Side-chain swaps in a minibinder against an ArsR-type protein

A tyrosine on a target helix lies against the binder's first helix, at a site that also takes in strands, loops and several positively charged side chains. The target is an HTH arsR-type domain-containing protein, and the binder is a helical protein of 64 residues.

Target sequence: MQYINKGKTEENGSSCAVCFDERNLKKVKENMIEEKKIKLLSETFKALSDPTRLNIIYALSQSPLCVYDIARALDMSQSAISHQLRILRNLRLIKYKKEGRMMIYSLDDDHVLQLFNQGLDHVKHQ

Starting binder: MSKEALMKKLIHLQDRAQVLSDEGKPEAKDVFIDFLEVAKKFKPSELSDDTKKFIKDMKAKYLQ

Here is the predicted structure of the unmutated complex.
Amino acid sequence: MQYINKGKTEENGSSCAVCFDERNLKKVKENMIEEKKIKLLSETFKALSDPTRLNIIYALSQSPLCVYDIARALDMSQSAISHQLRILRNLRLIKYKKEGRMMIYSLDDDHVLQLFNQGLDHVKHQ
Amino acid sequence: MSKEALMKKLIHLQDRAQVLSDEGKPEAKDVFIDFLEVAKKFKPSELSDDTKKFIKDMKAKYLQ
Repeated sequence: MQYINKGKTEENGSSCAVCFDERNLKKVKENMIEEKKIKLLSETFKALSDPTRLNIIYALSQSPLCVYDIARALDMSQSAISHQLRILRNLRLIKYKKEGRMMIYSLDDDHVLQLFNQGLDHVKHQ
Repeated sequence: MSKEALMKKLIHLQDRAQVLSDEGKPEAKDVFIDFLEVAKKFKPSELSDDTKKFIKDMKAKYLQ
């Protein structure tokens, strides 16, 4: 590996020599994520930054569950769980289907599980 | 029906009505009415504050 253009610094040190390779900056700028997508990604990580919501996701990764069973699994009130499910559902991290009078929750897709597992793997290497 | 079974039914109806209401589904009102029929079987002291707030909000939305 060589330091491209490091040897081309202006001898005066007053230029963008520190910026060094404008082609890399141009490539970075041209490939930034659009604002709407980065905001949605930010909201997704904010939703995942809560221990209760992570526990719900992990429970649902093991089995589809109704609100009553989620509350029992986490030893929490139904109202606390219902609130958390609403947040997760609005961000499309979980989905439901009707079975009789019940709503049965599950993870929205495999990407949610993959994101969770990558985070868990990272923590385990600490 | 036992009191425990009635509470489970109440919990599921509340969840379903809230979800349908959030999604703008017209069925939400019918489910809320079914919820109220079950809720009548409880004393106010047996209902959580969250359930009482839910009743207030849903009555305002669907019944007045």

All structures here, and the effects of all sequence changes, are computed rather than measured. Each variant is built on and compared with the incumbent, the best design so far. Below, residues numbered 66 or higher belong to the target, and the others to the binder.

Q: What comes of swapping D to I at position 15, R to Y at 16, V to N at 19 and D to L at 50? D15 hydrogen-bonds to the target's Y105, R16 lies against K98 and M103, V19 meets R89, Y96 and M103, and D50 touches S79.

A: The variant is predicted to bind worse. It cannot be placed reliably on the target, and no single swap can be blamed.

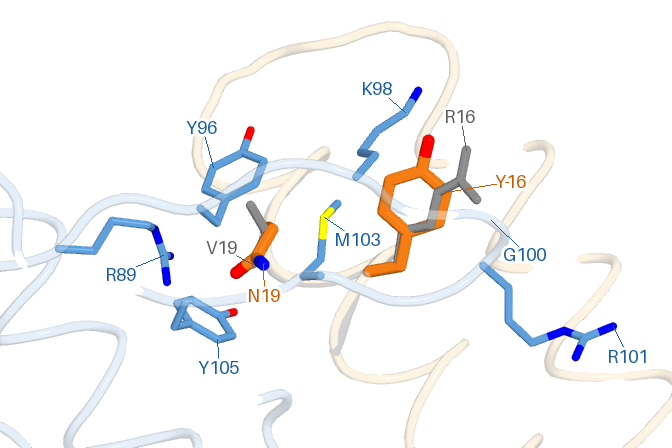
Swaps R to Y at 16 and V to N at 19, overlaid on the incumbent's pose near Y96 and K98, with old side chains gray, new ones orange and target residues blue. The close-ups each come from a single predicted structure, whose polar contacts are dashed; the text follows the consensus of the predictions, so the two can differ.

Q: What about E to L at position 23, where the glutamate rests against the target's Y96 and hydrogen-bonds to it?

A: This swap is predicted to destabilize the complex. The pose is uncertain, but a leucine side chain cannot form that hydrogen bond, which may explain the loss.

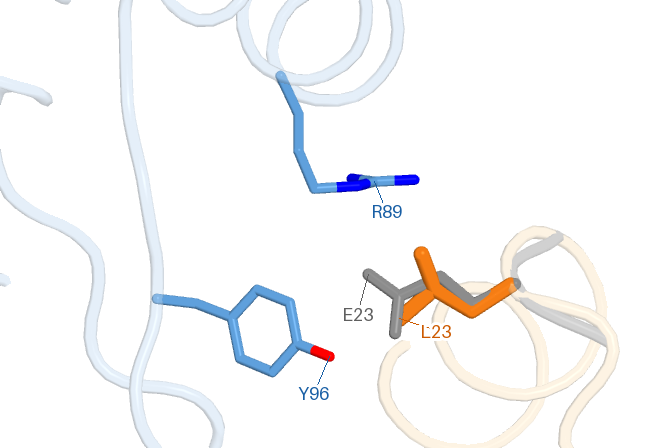
E to L at 23, overlaid on the incumbent's pose beside R89 and Y96.

Q: How does the binder fare with D to I at position 15, R to W at 16, V to L at 19 and D to Y at 50? The original residues touch the target's Y105, K98, Y96 and S79, respectively, among others.

A: It is predicted to bind worse, with no dependable pose. Losing D15's hydrogen bond is one possible cause among several.

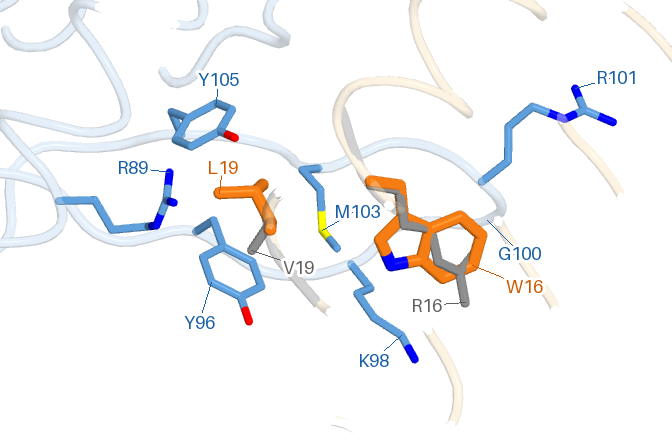
R to W at 16 and V to L at 19, overlaid on the incumbent's pose near Y96, K98 and M103.

Q: The binder's I11 sits against the target's Y68 and Q78. What follows from I to Q at position 11?

A: The swap is predicted to destabilize the complex. Its contacts are unclear, though a polar amide probably covers the tyrosine ring less well than isoleucine does.

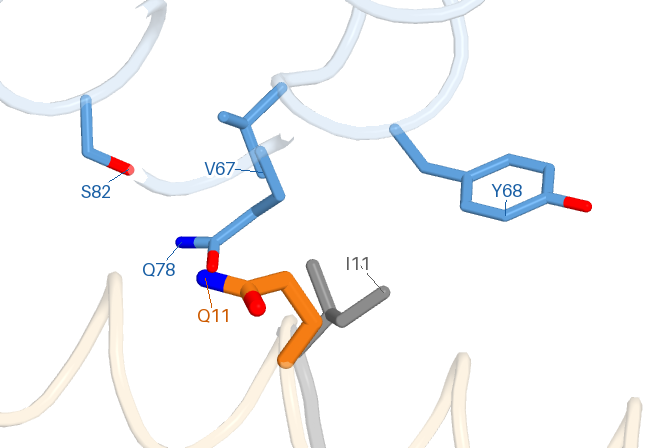
I to Q at 11, overlaid on the incumbent's pose by Y68 and Q78.

Q: And I to F at position 11, at the same contact with Y68 and Q78?

A: Predicted binding is about the same, so isoleucine stays. Phenylalanine keeps both neighbors, and its backbone hydrogen-bonds to Q78. There seems to be room for a larger nonpolar group, but no reward.

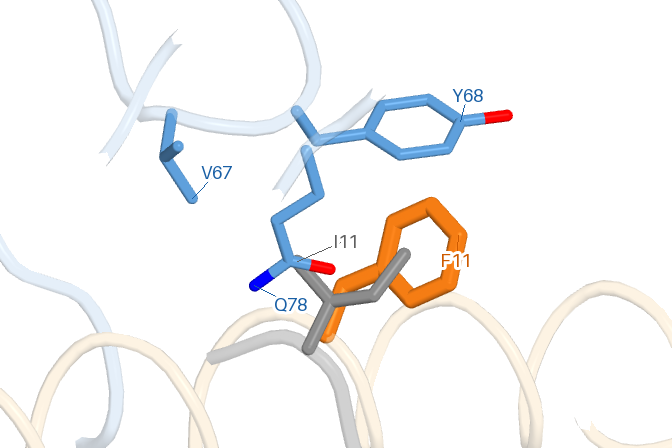
I to F at 11, with V67, Y68 and Q78.

Q: What does K to E at position 8 do, given that the lysine lies along the target's Y68?

A: The variant is predicted to bind worse, and its placement is unreliable. Glutamate's shorter, negative side chain may be a poorer partner for the aromatic ring.

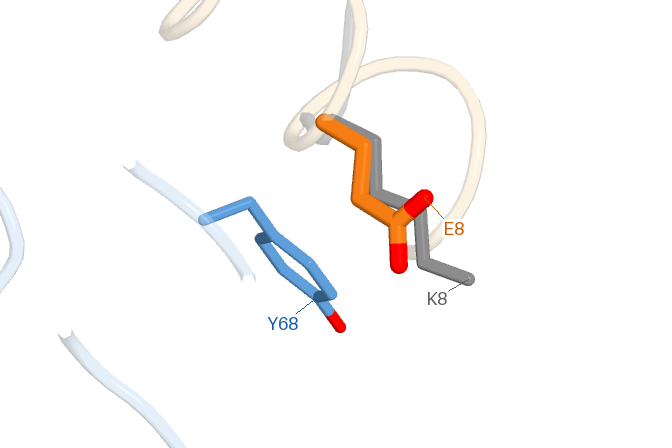
K to E at 8, overlaid on the incumbent's pose next to Y68.

Q: What if K to F at position 8 comes with D to S at 15, R to E at 16 and V to W at 19? The old side chains reach target residues including Y68, Y105, K98 and Y96.

A: Together the swaps are predicted to destabilize the complex. No trustworthy pose emerges, and their effects cannot be separated.

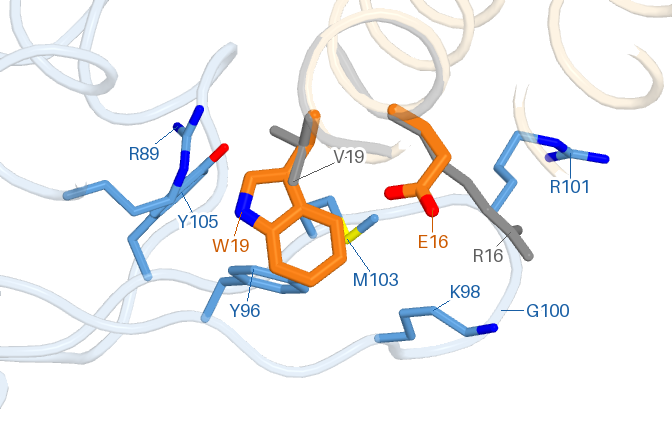
R to E at 16 and V to W at 19, overlaid on the incumbent's pose near R89, Y96 and K98.

Q: The binder's H12 touches the target's C66 and M102. How does H to M at position 12 compare?

A: It is predicted to bind about as well, and histidine stays. The pose is too uncertain to say whether methionine keeps those contacts.

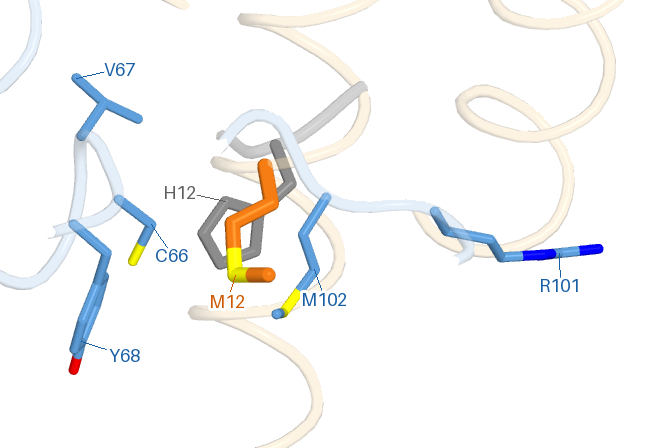
H to M at 12, with C66, Y68 and M102.

Q: What happens with I to N at position 11, where isoleucine meets Y68 and Q78?

A: This variant is predicted to bind worse. Its contacts are unresolved, but asparagine, like glutamine, probably offers too little nonpolar surface.

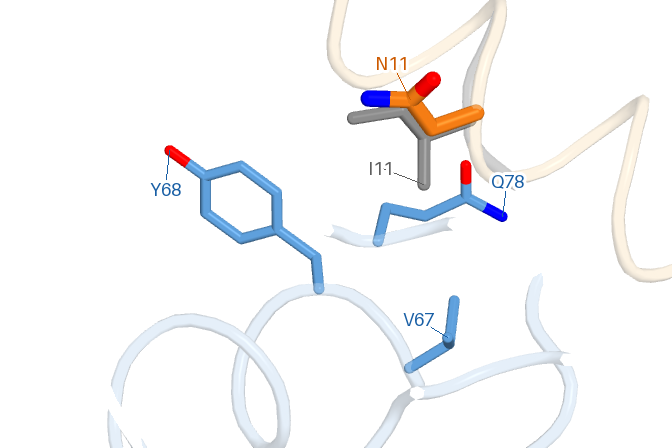
I to N at 11, overlaid on the incumbent's pose by Y68 and Q78.

Q: How about I to S at position 11, putting a smaller residue opposite Y68 and Q78?

A: Serine is predicted to destabilize the complex, and gives no reliable pose. With polar residues of different sizes losing and phenylalanine holding level, this position appears to need a hydrophobic side chain.

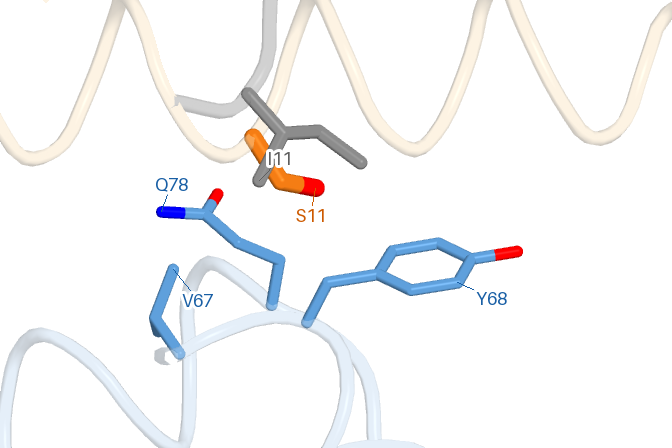
I to S at 11, with V67, Y68 and Q78.

Q: On the binder's third helix, D50 touches the target's S79. What is the effect of D to F at position 50?

A: The variant is predicted to bind far better and becomes the incumbent. The ring spreads across Q78, S79 and S82 on a target helix. Elsewhere, the binder's Q14 gains a hydrogen bond to Q78, while L20 loses contact with M103. Phenylalanine probably covers this uncharged patch more fully, without the cost of pulling water off a carboxylate.

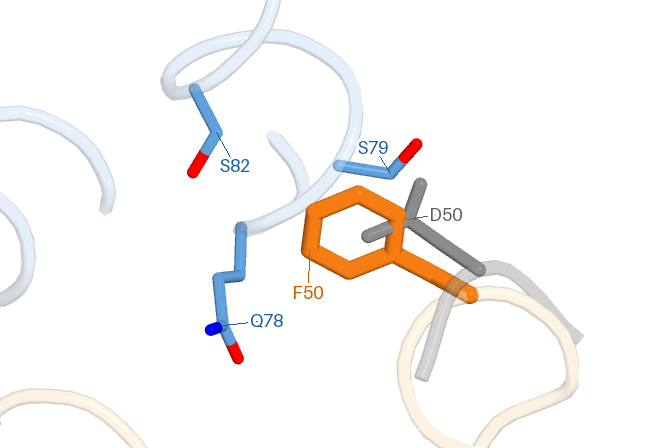
D to F at 50, with Q78, S79 and S82.

Q: With F50 in place, what does R to G at position 16 do? The arginine now lies against the target's K98, R101 and M103 and hydrogen-bonds to the backbone of G100 and M102.

A: The swap is predicted to stabilize the complex and is carried forward. Glycine only grazes M103, but the binder's L20 regains its contact there. Removing a bulky positive residue beside K98 and R101 may outweigh the lost hydrogen bonds. Earlier replacements of R16 came with other swaps, so they do not test this idea.

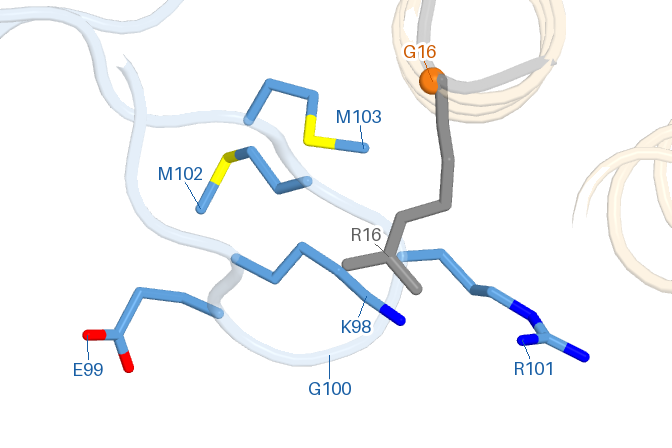
R to G at 16, with K98, R101 and M103.

Q: What results from H to N at position 12, Q to T at 18, E to D at 27 and D to E at 34? In the incumbent, H12 touches C66, Y68 and M102, Q18 brushes R86, and E27 and D34 on the second helix form salt bridges with K98 and R101, respectively.

A: The combination is predicted to bind better and takes over as incumbent. N12 stays against C66 and M102 and hydrogen-bonds to the backbone of Y68, while T18 still only brushes R86. Both salt bridges persist, and E34 also rests against R101. New salt bridges join the binder's E4 to R72 and K8 to D69. The added polar pairing may account for the gain, but no swap can be credited alone.

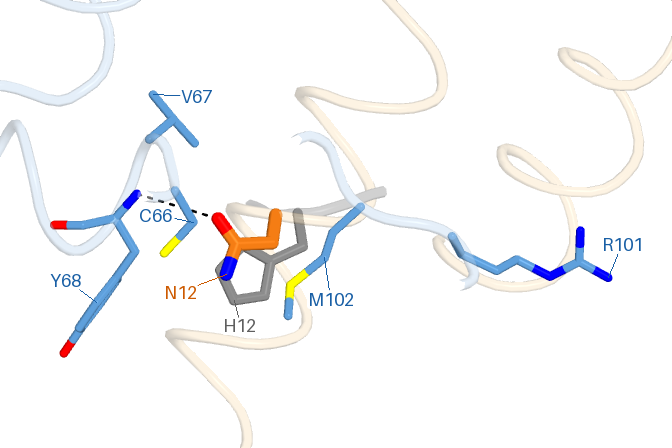
H to N at 12, with C66, Y68 and M102.

Q: E34 now lies against the target's R101 and pairs with its charge. What about the reversal, E to D at position 34?

A: Predicted stability hardly moves, and E34 stays. Aspartate makes the same contacts, suggesting that either acid can reach.

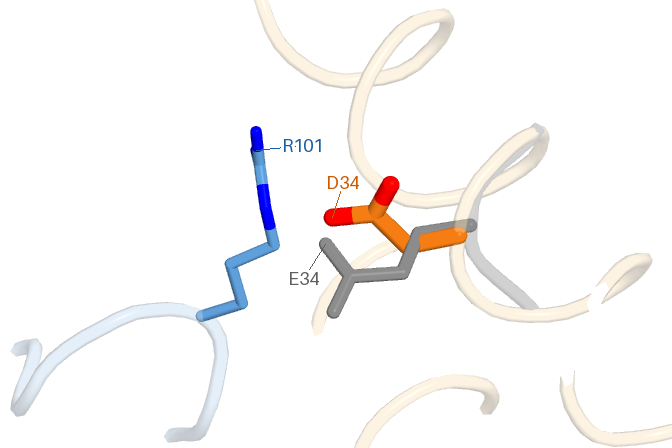
E to D at 34, with R101.

Q: And D to E at position 27, where the aspartate forms a salt bridge with the target's K98?

A: The variant is predicted to bind about equally well, so D27 remains. The salt bridge survives the longer side chain. These reversals suggest that the earlier gain owes more to position 12 or 18, though neither swap is tested alone.

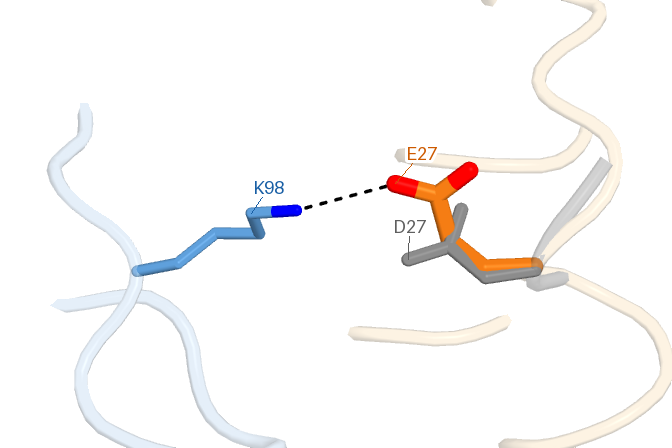
D to E at 27, with K98.

Q: What follows from E to L at position 4, D to A at 15, L to Y at 20 and F to L at 50? E4 pairs with the target's R72, D15 meets V67 and Y105, L20 touches M103, and F50 covers Q78, S79 and S82.

A: The set is predicted to destabilize the complex greatly, and no credible pose remains. It removes a salt bridge, a hydrogen bond and an aromatic ring at once, any of which could contribute.

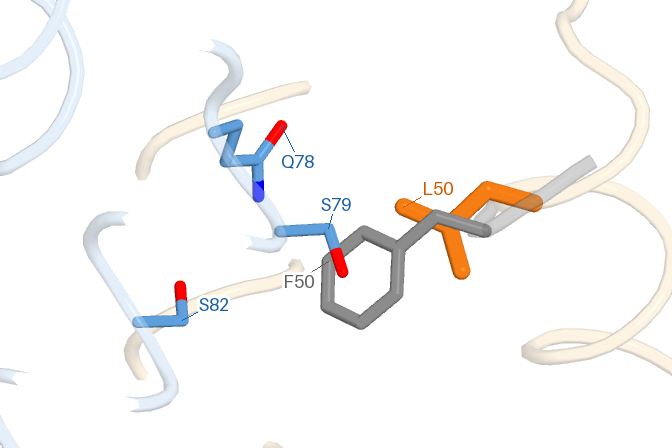
F to L at 50, with Q78, S79 and S82.

Q: How do M to Y at position 7, D to M at 15, V to F at 19 and F to Q at 50 fare together? M7 skims the target's Y68, D15 bonds to Y105, V19 sits among R89, Y96 and M103, and F50 covers the patch around S79.

A: The variant is predicted to bind far worse and cannot be placed with confidence. Crowding at 19 and lost contacts at 15 and 50 are plausible but unproven causes.

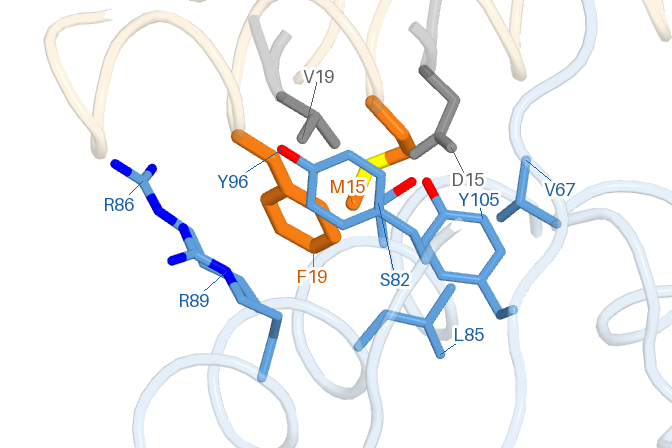
V to F at 19 and D to M at 15, with V67, R89, Y96 and Y105.

Q: The binder's D22 forms salt bridges with the target's R86 and R89. What does D to I at position 22 do?

A: Predicted binding is essentially unchanged, and aspartate stays. Isoleucine leans on R86, the salt bridges vanish, and the binder's V19 loses touch with R89. The contacts do not explain why this costs so little.

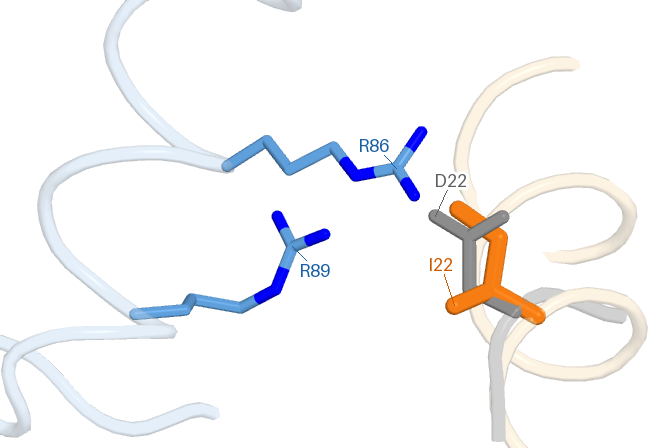
D to I at 22, with R86 and R89.

The best design overall carries N12, G16, T18, D27, E34 and F50. It is predicted to bind far better than the start, with a confidently modelled interface.

Final binder: MSKEALMKKLINLQDGATVLSDEGKPDAKDVFIEFLEVAKKFKPSELSDFTKKFIKDMKAKYLQ

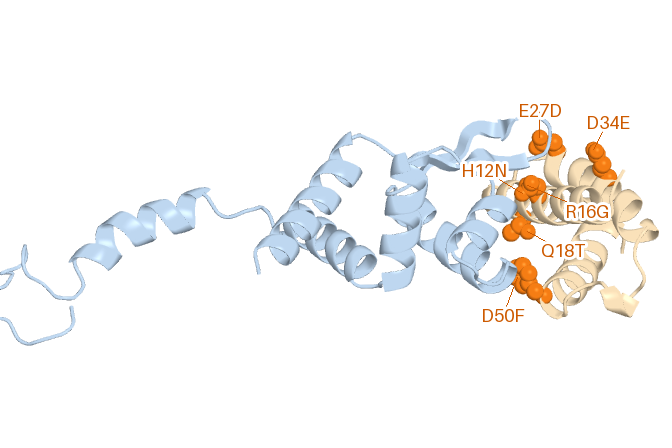
The whole final complex, with the target pale blue, the binder pale orange and side chains that differ from the start as orange spheres.

Against this target, the predictions favor phenylalanine at binder position 50, over Q78, S79 and S82, and glycine rather than arginine at 16, near K98 and R101. Along the first helix they prefer a hydrophobic residue at 11 and lysine over glutamate at 8, both against Y68, and glutamate over leucine at 23, beside Y96. N12 at the backbone of Y68, D15 at Y105 and a compact V19 also belong to the favored interface, though their support comes from combined swaps.

On the second helix, either acid serves at 27 and 34, opposite K98 and R101, while the charge at 22 on the first appears dispensable. The predictions argue against polar residues at 11, reversing the charge at 8, giving up the hydrogen bond at 23, and replacing several central contacts at once.